The surface this nanobody covers is built from helices, with a hydrophobic patch bordered by acidic and basic side chains. It belongs to a DUF1476 domain-containing protein from Hyphomicrobiales. Every structure and outcome here is a computed prediction, and nothing has been measured in the lab.

Target sequence: MSALKKRARALEDEFAYQQEFMFKAQARRNALLGLWAANTMHRPDGDAYARELAMADVGAPDGAFNRVRADLRSAGVDCPDEELRDRMVVMLKDVARDMRGY

Starting nanobody: QVQLVESGGALVQPGGSLRLSCAASGFSLRLGNLRWYRQAPGKEREWVAGMVPFGDSNSYEDSVKGRFTISRDDARNTVYLQMNSLKPEDTAVYYCNVFLYGDYWGQGTQVTVSS

Residues are numbered sequentially along each chain, not by an antibody scheme. In the starting model, the binder's L31, F54, F99 and Y101 pack against the target, while its R30, R35 and D103 form salt bridges. Each design edits the best design so far.

## Design 1: R30L/F54L

Carrying R30L/F54L, the binder is predicted to bind more weakly than the starting design. In CDR1, R30 pairs with the target's D94, though it also sits near the like-charged R97. In CDR2, F54 rests on the target's L32, L35 and W36. The leucines remove a charge and a ring, but the variant has no reliable pose to show which matters.

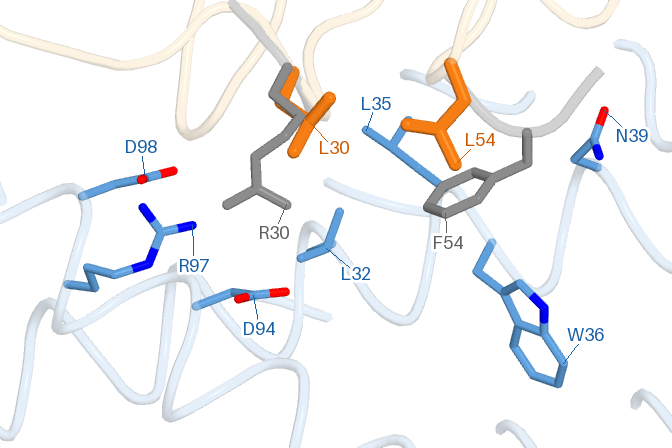
R30L/F54L laid onto the earlier pose near target L32, W36 and D94, with old side chains gray, new ones orange and target residues blue. In every panel, a dashed line is a polar contact in that particular model; the text goes by what most predictions agree on, which may be fewer bonds.

## Design 2: N33H/Y101R

Predicted affinity for N33H/Y101R goes down. The binder's N33 hydrogen-bonds to target D47, and Y101, in CDR3, lies against target R28 and V95. An arginine there could be repelled by R28, although the variant's placement is too uncertain to tell.

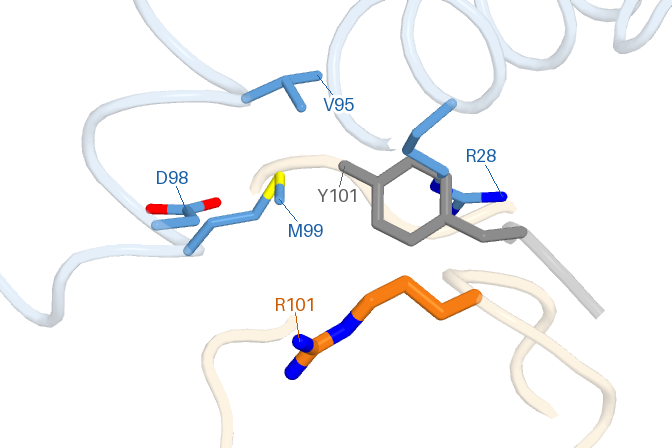
Y101R with target R28, V95 and D98.

## Design 3: N33L/F54V/G55N

N33L/F54V/G55N weakens predicted affinity. Leucine cannot make N33's hydrogen bond to target D47, valine is much smaller than F54, and G55 has no steady contact to lose. With no dependable pose, these effects cannot be separated.

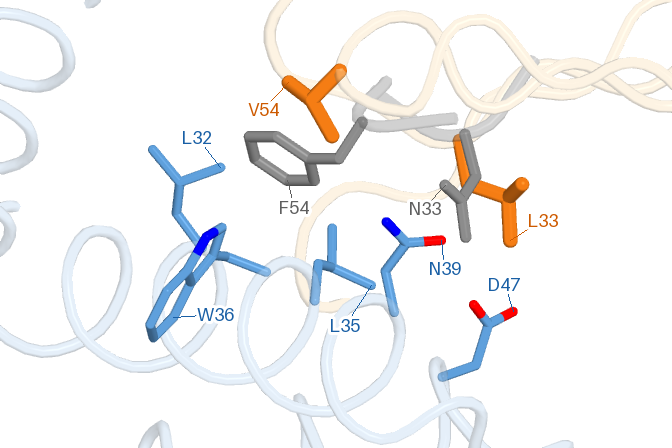
N33L and F54V laid onto the earlier pose by target L32, L35, W36 and D47.

## Design 4: L31Y/R35Q/F99N

Under L31Y/R35Q/F99N, the modelled interface becomes weaker. Tyrosine adds bulk where L31 touches target L32, and glutamine gives up R35's salt bridge to target D47. Small, polar asparagine replaces a ring that spans target L35, D47, A50 and R51. Any of these could hurt, and the new pose is unresolved.

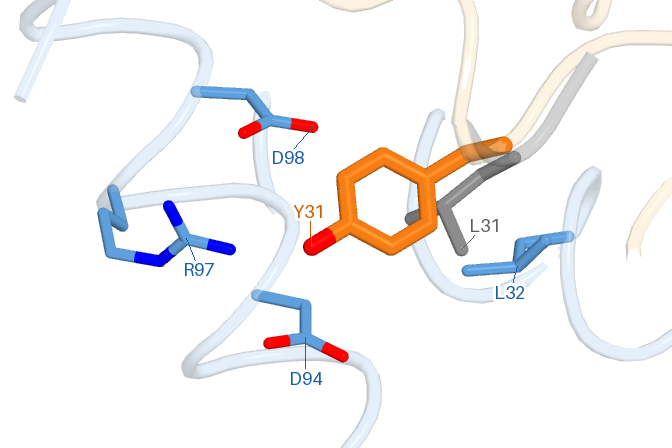
L31Y laid onto the earlier pose near target L32, D94 and D98.

## Design 5: L31Y/F54I

With L31Y/F54I, the binder is expected to hold the target less tightly. Both original side chains touch target L32, so the edits reshape the packing around it. Again, no trustworthy pose emerges.

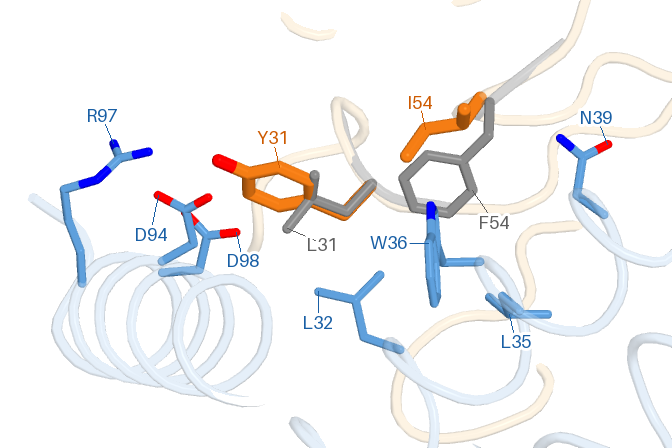
L31Y/F54I laid onto the earlier pose around target L32, L35 and W36.

## Design 6: R35W/L100I/Y104T

Predicted affinity for R35W/L100I/Y104T falls. The binder's L100 and Y104 only graze the target, whereas R35 pairs with target D47. Losing that charge, as in design 4, is a plausible cause, but there is no firm pose to check it against.

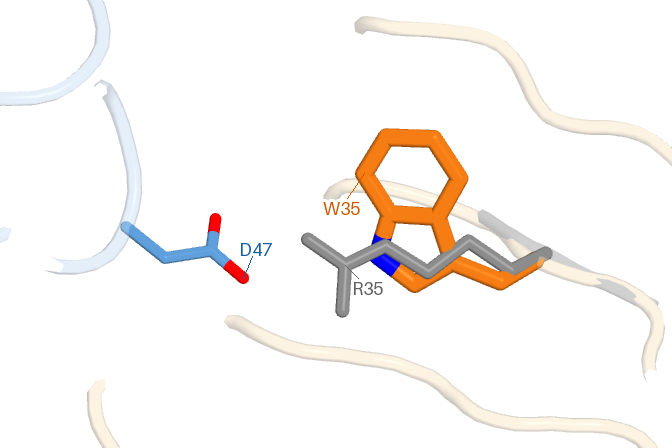
R35W laid onto the earlier pose beside target D47.

## Design 7: S28T/F54G

S28T/F54G leaves predicted affinity about where it is, and the starting design stays in place. The binder's S28 only brushes target D98, but glycine removes the whole F54 side chain. The old contacts do not explain this tolerance, and the new pose is uncertain. Phenylalanine may contribute less than its packing suggests.

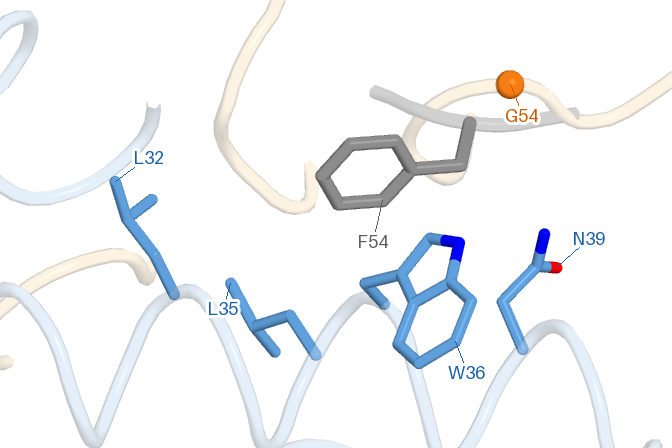
F54G with target L32, L35 and W36.

## Design 8: S28T/F54Y/L100R

Under S28T/F54Y/L100R, the modelled interface becomes far stronger, making this the best design so far. Y54 still touches target L32, but now lies against M91 instead of L35 and W36, and its hydroxyl can account for a new hydrogen bond to D94. Where L100 skimmed target A31 and L32, R100 forms a salt bridge with D98. T28 only grazes D98, as serine did.

The binder's P53 also settles onto target L32 and L35, while its D103 loses a salt bridge to target R51. The new bonds to the two aspartates probably drive the gain, though no edit is tested alone. All three carry forward.

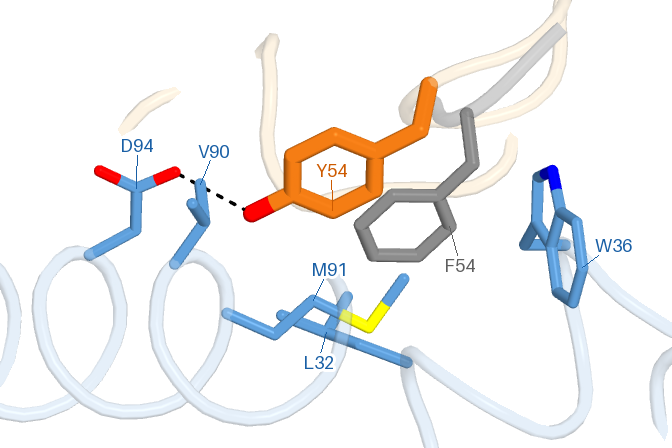
F54Y, with the old binder laid onto the new pose, near target L32, M91 and D94.

## Design 9: T28S/Y54F/G55A

Carrying T28S/Y54F/G55A, the binder is predicted to bind far more weakly than design 8, and it loses its well-defined pose. Phenylalanine lacks the hydroxyl for bonding to target D94, while T28 and G55 make only glancing contacts. That points toward Y54, and shows that keeping R100 is not enough here.

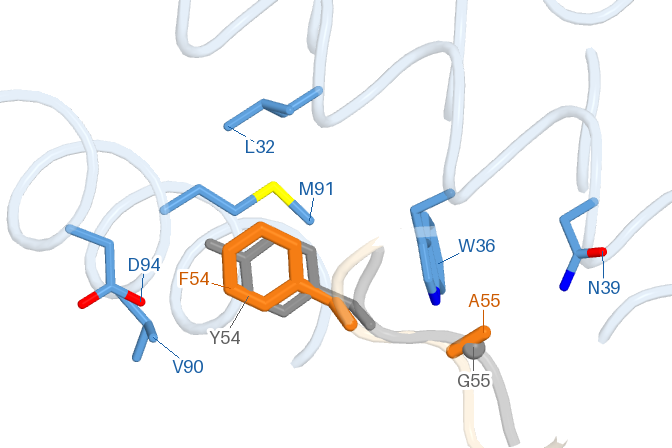
Y54F and G55A near target N39, M91 and D94.

## Design 10: L34V/G55A

Predicted affinity for L34V/G55A goes up, and both edits join the best design so far. Binder position 34 has no steady target contact before or after, and A55 brushes target N39 just as glycine did. These contacts do not explain the gain. Alanine is less flexible than glycine and may steady CDR2, or valine may alter the binder's internal packing.

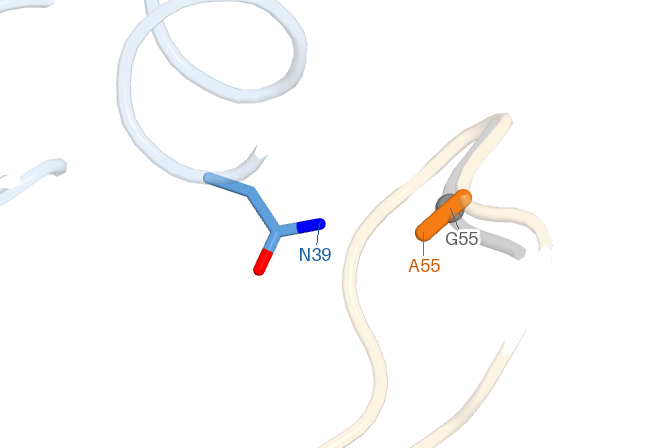
G55A beside target N39.

## Design 11: A55Q/Y101Q

A55Q/Y101Q lowers predicted affinity relative to design 10. Q55 reaches well beyond alanine, packing against target W36 and N39 and hydrogen-bonding to T40 and the W36 backbone. Q101 keeps tyrosine's contact with target R28 but loses A31, and the binder's N33 lets go of target D47. The added hydrogen bonds may not repay those losses, since polar groups must shed water to make them.

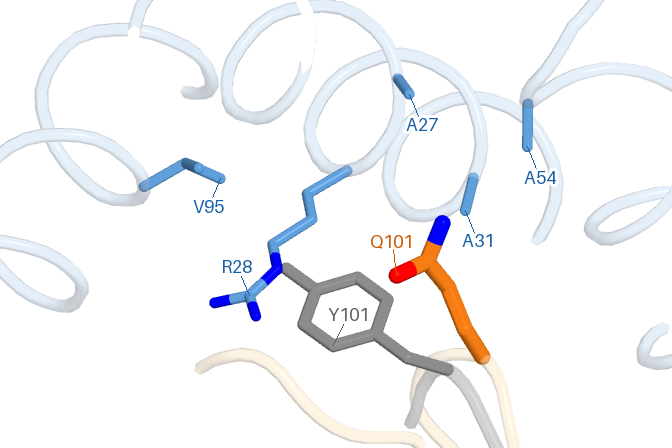
Y101Q with target R28, A31 and V95.

## Design 12: T28R/N33H

Under T28R/N33H, the computed interface weakens. H33 preserves asparagine's packing on target L35 and hydrogen bond to D47. In the best design so far, T28 hydrogen-bonds to target D98, but its arginine replacement hardly reaches that residue despite the opposite charge. A short polar side chain may fit better, though histidine could carry a cost too.

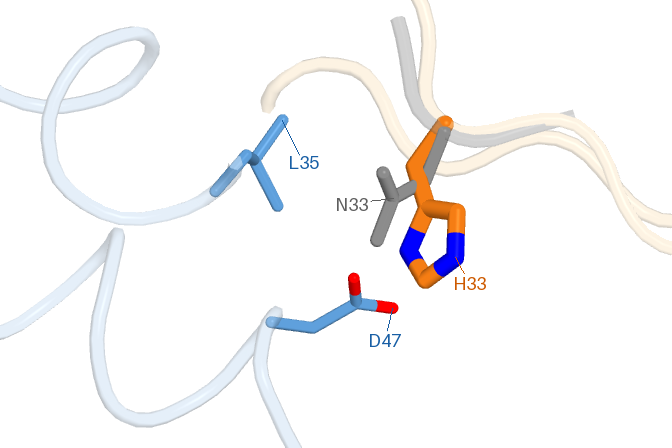
N33H with target L35 and D47.

## Design 13: Y54V/Y101T

With Y54V/Y101T, the predicted interaction is far weaker. V54 keeps target L32 but loses M91 and D94, and T101 makes no steady contact. The pose shifts, and the binder's L31, N33 and P53 lose contacts as well. The two tyrosines may together hold the binder in register.

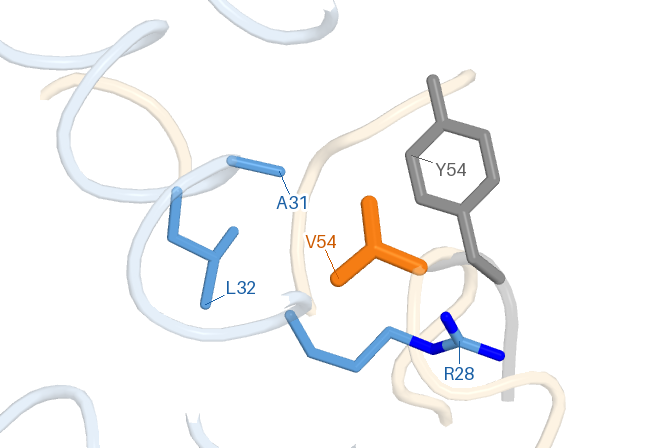
Y54V, with the old binder laid onto the new pose, near target R28, A31 and L32.

## Design 14: V52F/P53A/Y54F

Predicted affinity for V52F/P53A/Y54F drops sharply, and no reliable pose remains. The binder's V52 and P53 cover target L32, L35 and N39. The edits add bulk at 52, remove proline's rigidity at 53 and delete the hydroxyl at 54, any of which could unseat CDR2.

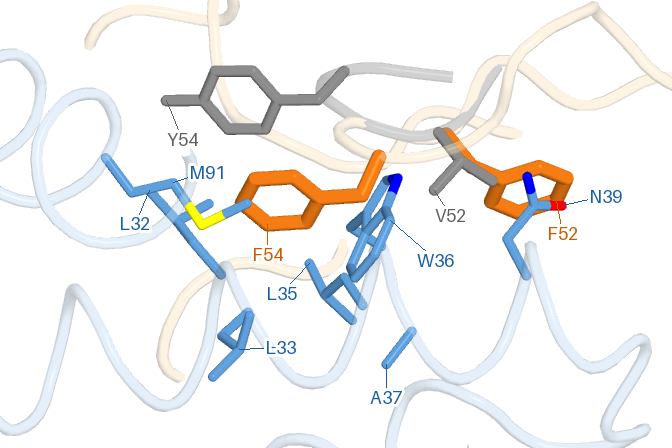
V52F and Y54F laid onto the earlier pose near target L32, L35, N39 and M91.

## Design 15: L31I/R100M

L31I/R100M reduces predicted affinity. I31 retains leucine's contacts with target L32 and D98 but loses D94. M100 has no steady contact, giving up the salt bridge to D98 along with an unfavorable approach to target R28. That bridge may be worth more than the repulsion costs, and a new bond from the binder's T28 backbone to D98 does not rescue the design.

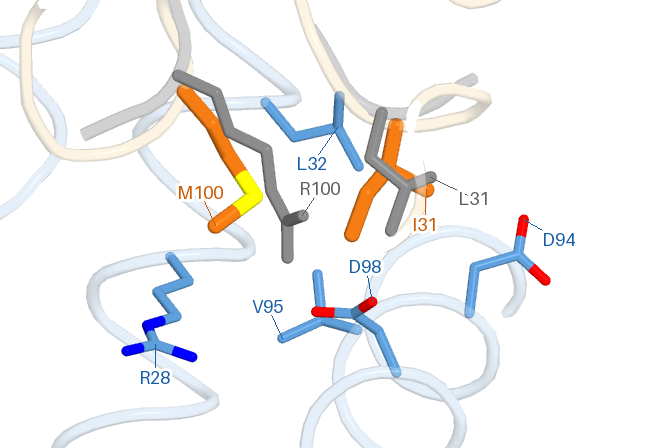
L31I/R100M with target R28, L32, D94 and D98.

## Design 16: A55P/D56V

Under A55P/D56V, the modelled interface becomes far weaker. Little changes at the edited sites: P55 still skims target N39, and V56, like aspartate, makes no steady contact. However, the binder's P53 comes off target L32 and L35, even as its Y54 gains W36 and its Y101 gains L32. The edits probably reshape CDR2, perhaps through proline's restricted backbone.

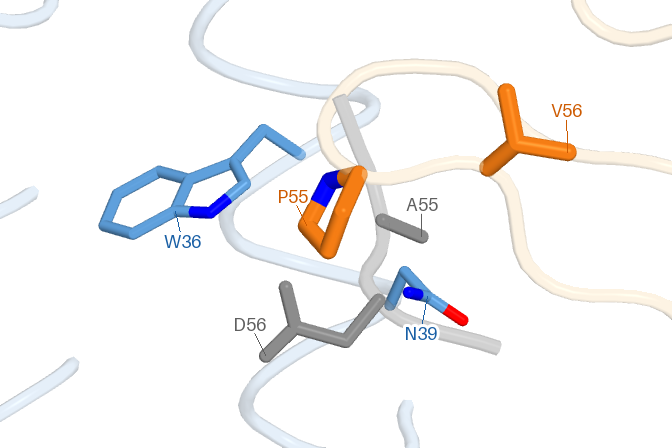
A55P/D56V near target W36 and N39.

## Design 17: G32L/Y101R

Carrying G32L/Y101R, the binder is expected to bind far more weakly. Its G32 lightly touches target L35 and its Y101 packs against target R28 and A31, but neither replacement makes steady contact. The binder's P53 and F99 also leave L35, and F99 leaves target R51, while S57 gains a backbone hydrogen bond to target N39. Crowding at 32 or repulsion at 101 could be responsible.

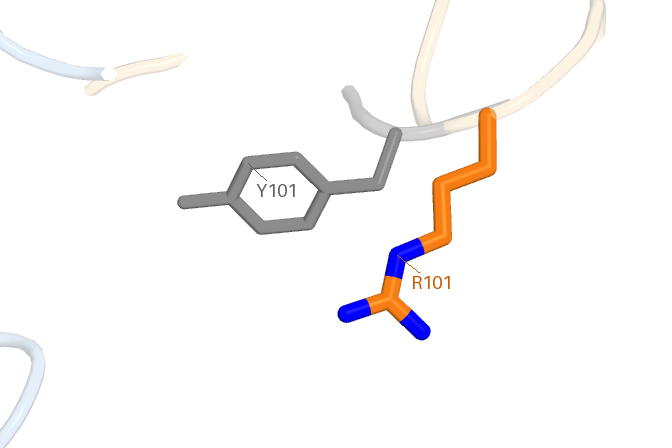
Y101R, with the old binder laid onto the new pose and no target residue close enough to draw.

## What this target wants

The best overall is design 10, which carries S28T/L34V/F54Y/G55A/L100R. It is predicted to bind far better than the starting design, with moderate confidence in the modelled interface.

Final nanobody: QVQLVESGGALVQPGGSLRLSCAASGFTLRLGNVRWYRQAPGKEREWVAGMVPYADSNSYEDSVKGRFTISRDDARNTVYLQMNSLKPEDTAVYYCNVFRYGDYWGQGTQVTVSS

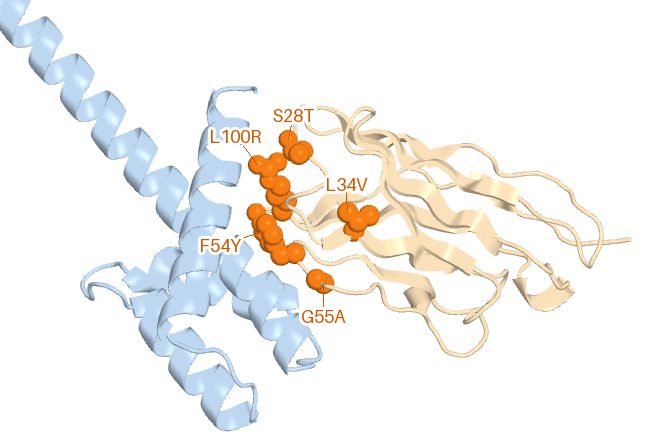
The final complex, with the target pale blue, the binder pale orange and the changed side chains as orange spheres.

The predictions favor covering the target's L32 and L35 with the binder's compact L31, V52 and P53 and its aromatic F99, while Y101 lies against target R28 and A31. Around that core, they favor a partner for each of three target aspartates. D94 takes the binder's Y54 and R30, D98 takes R100 and T28, and D47 takes N33 and R35. Tyrosine suits position 54 because it can both pack and hydrogen-bond, and alanine works at 55.

The predictions disfavor designs that strip those polar partners, replace Y101, put bulk at 32 or 52, or disturb the CDR2 backbone. Because every design combines edits, these preferences are inferences, and no single substitution is established as the cause of a result.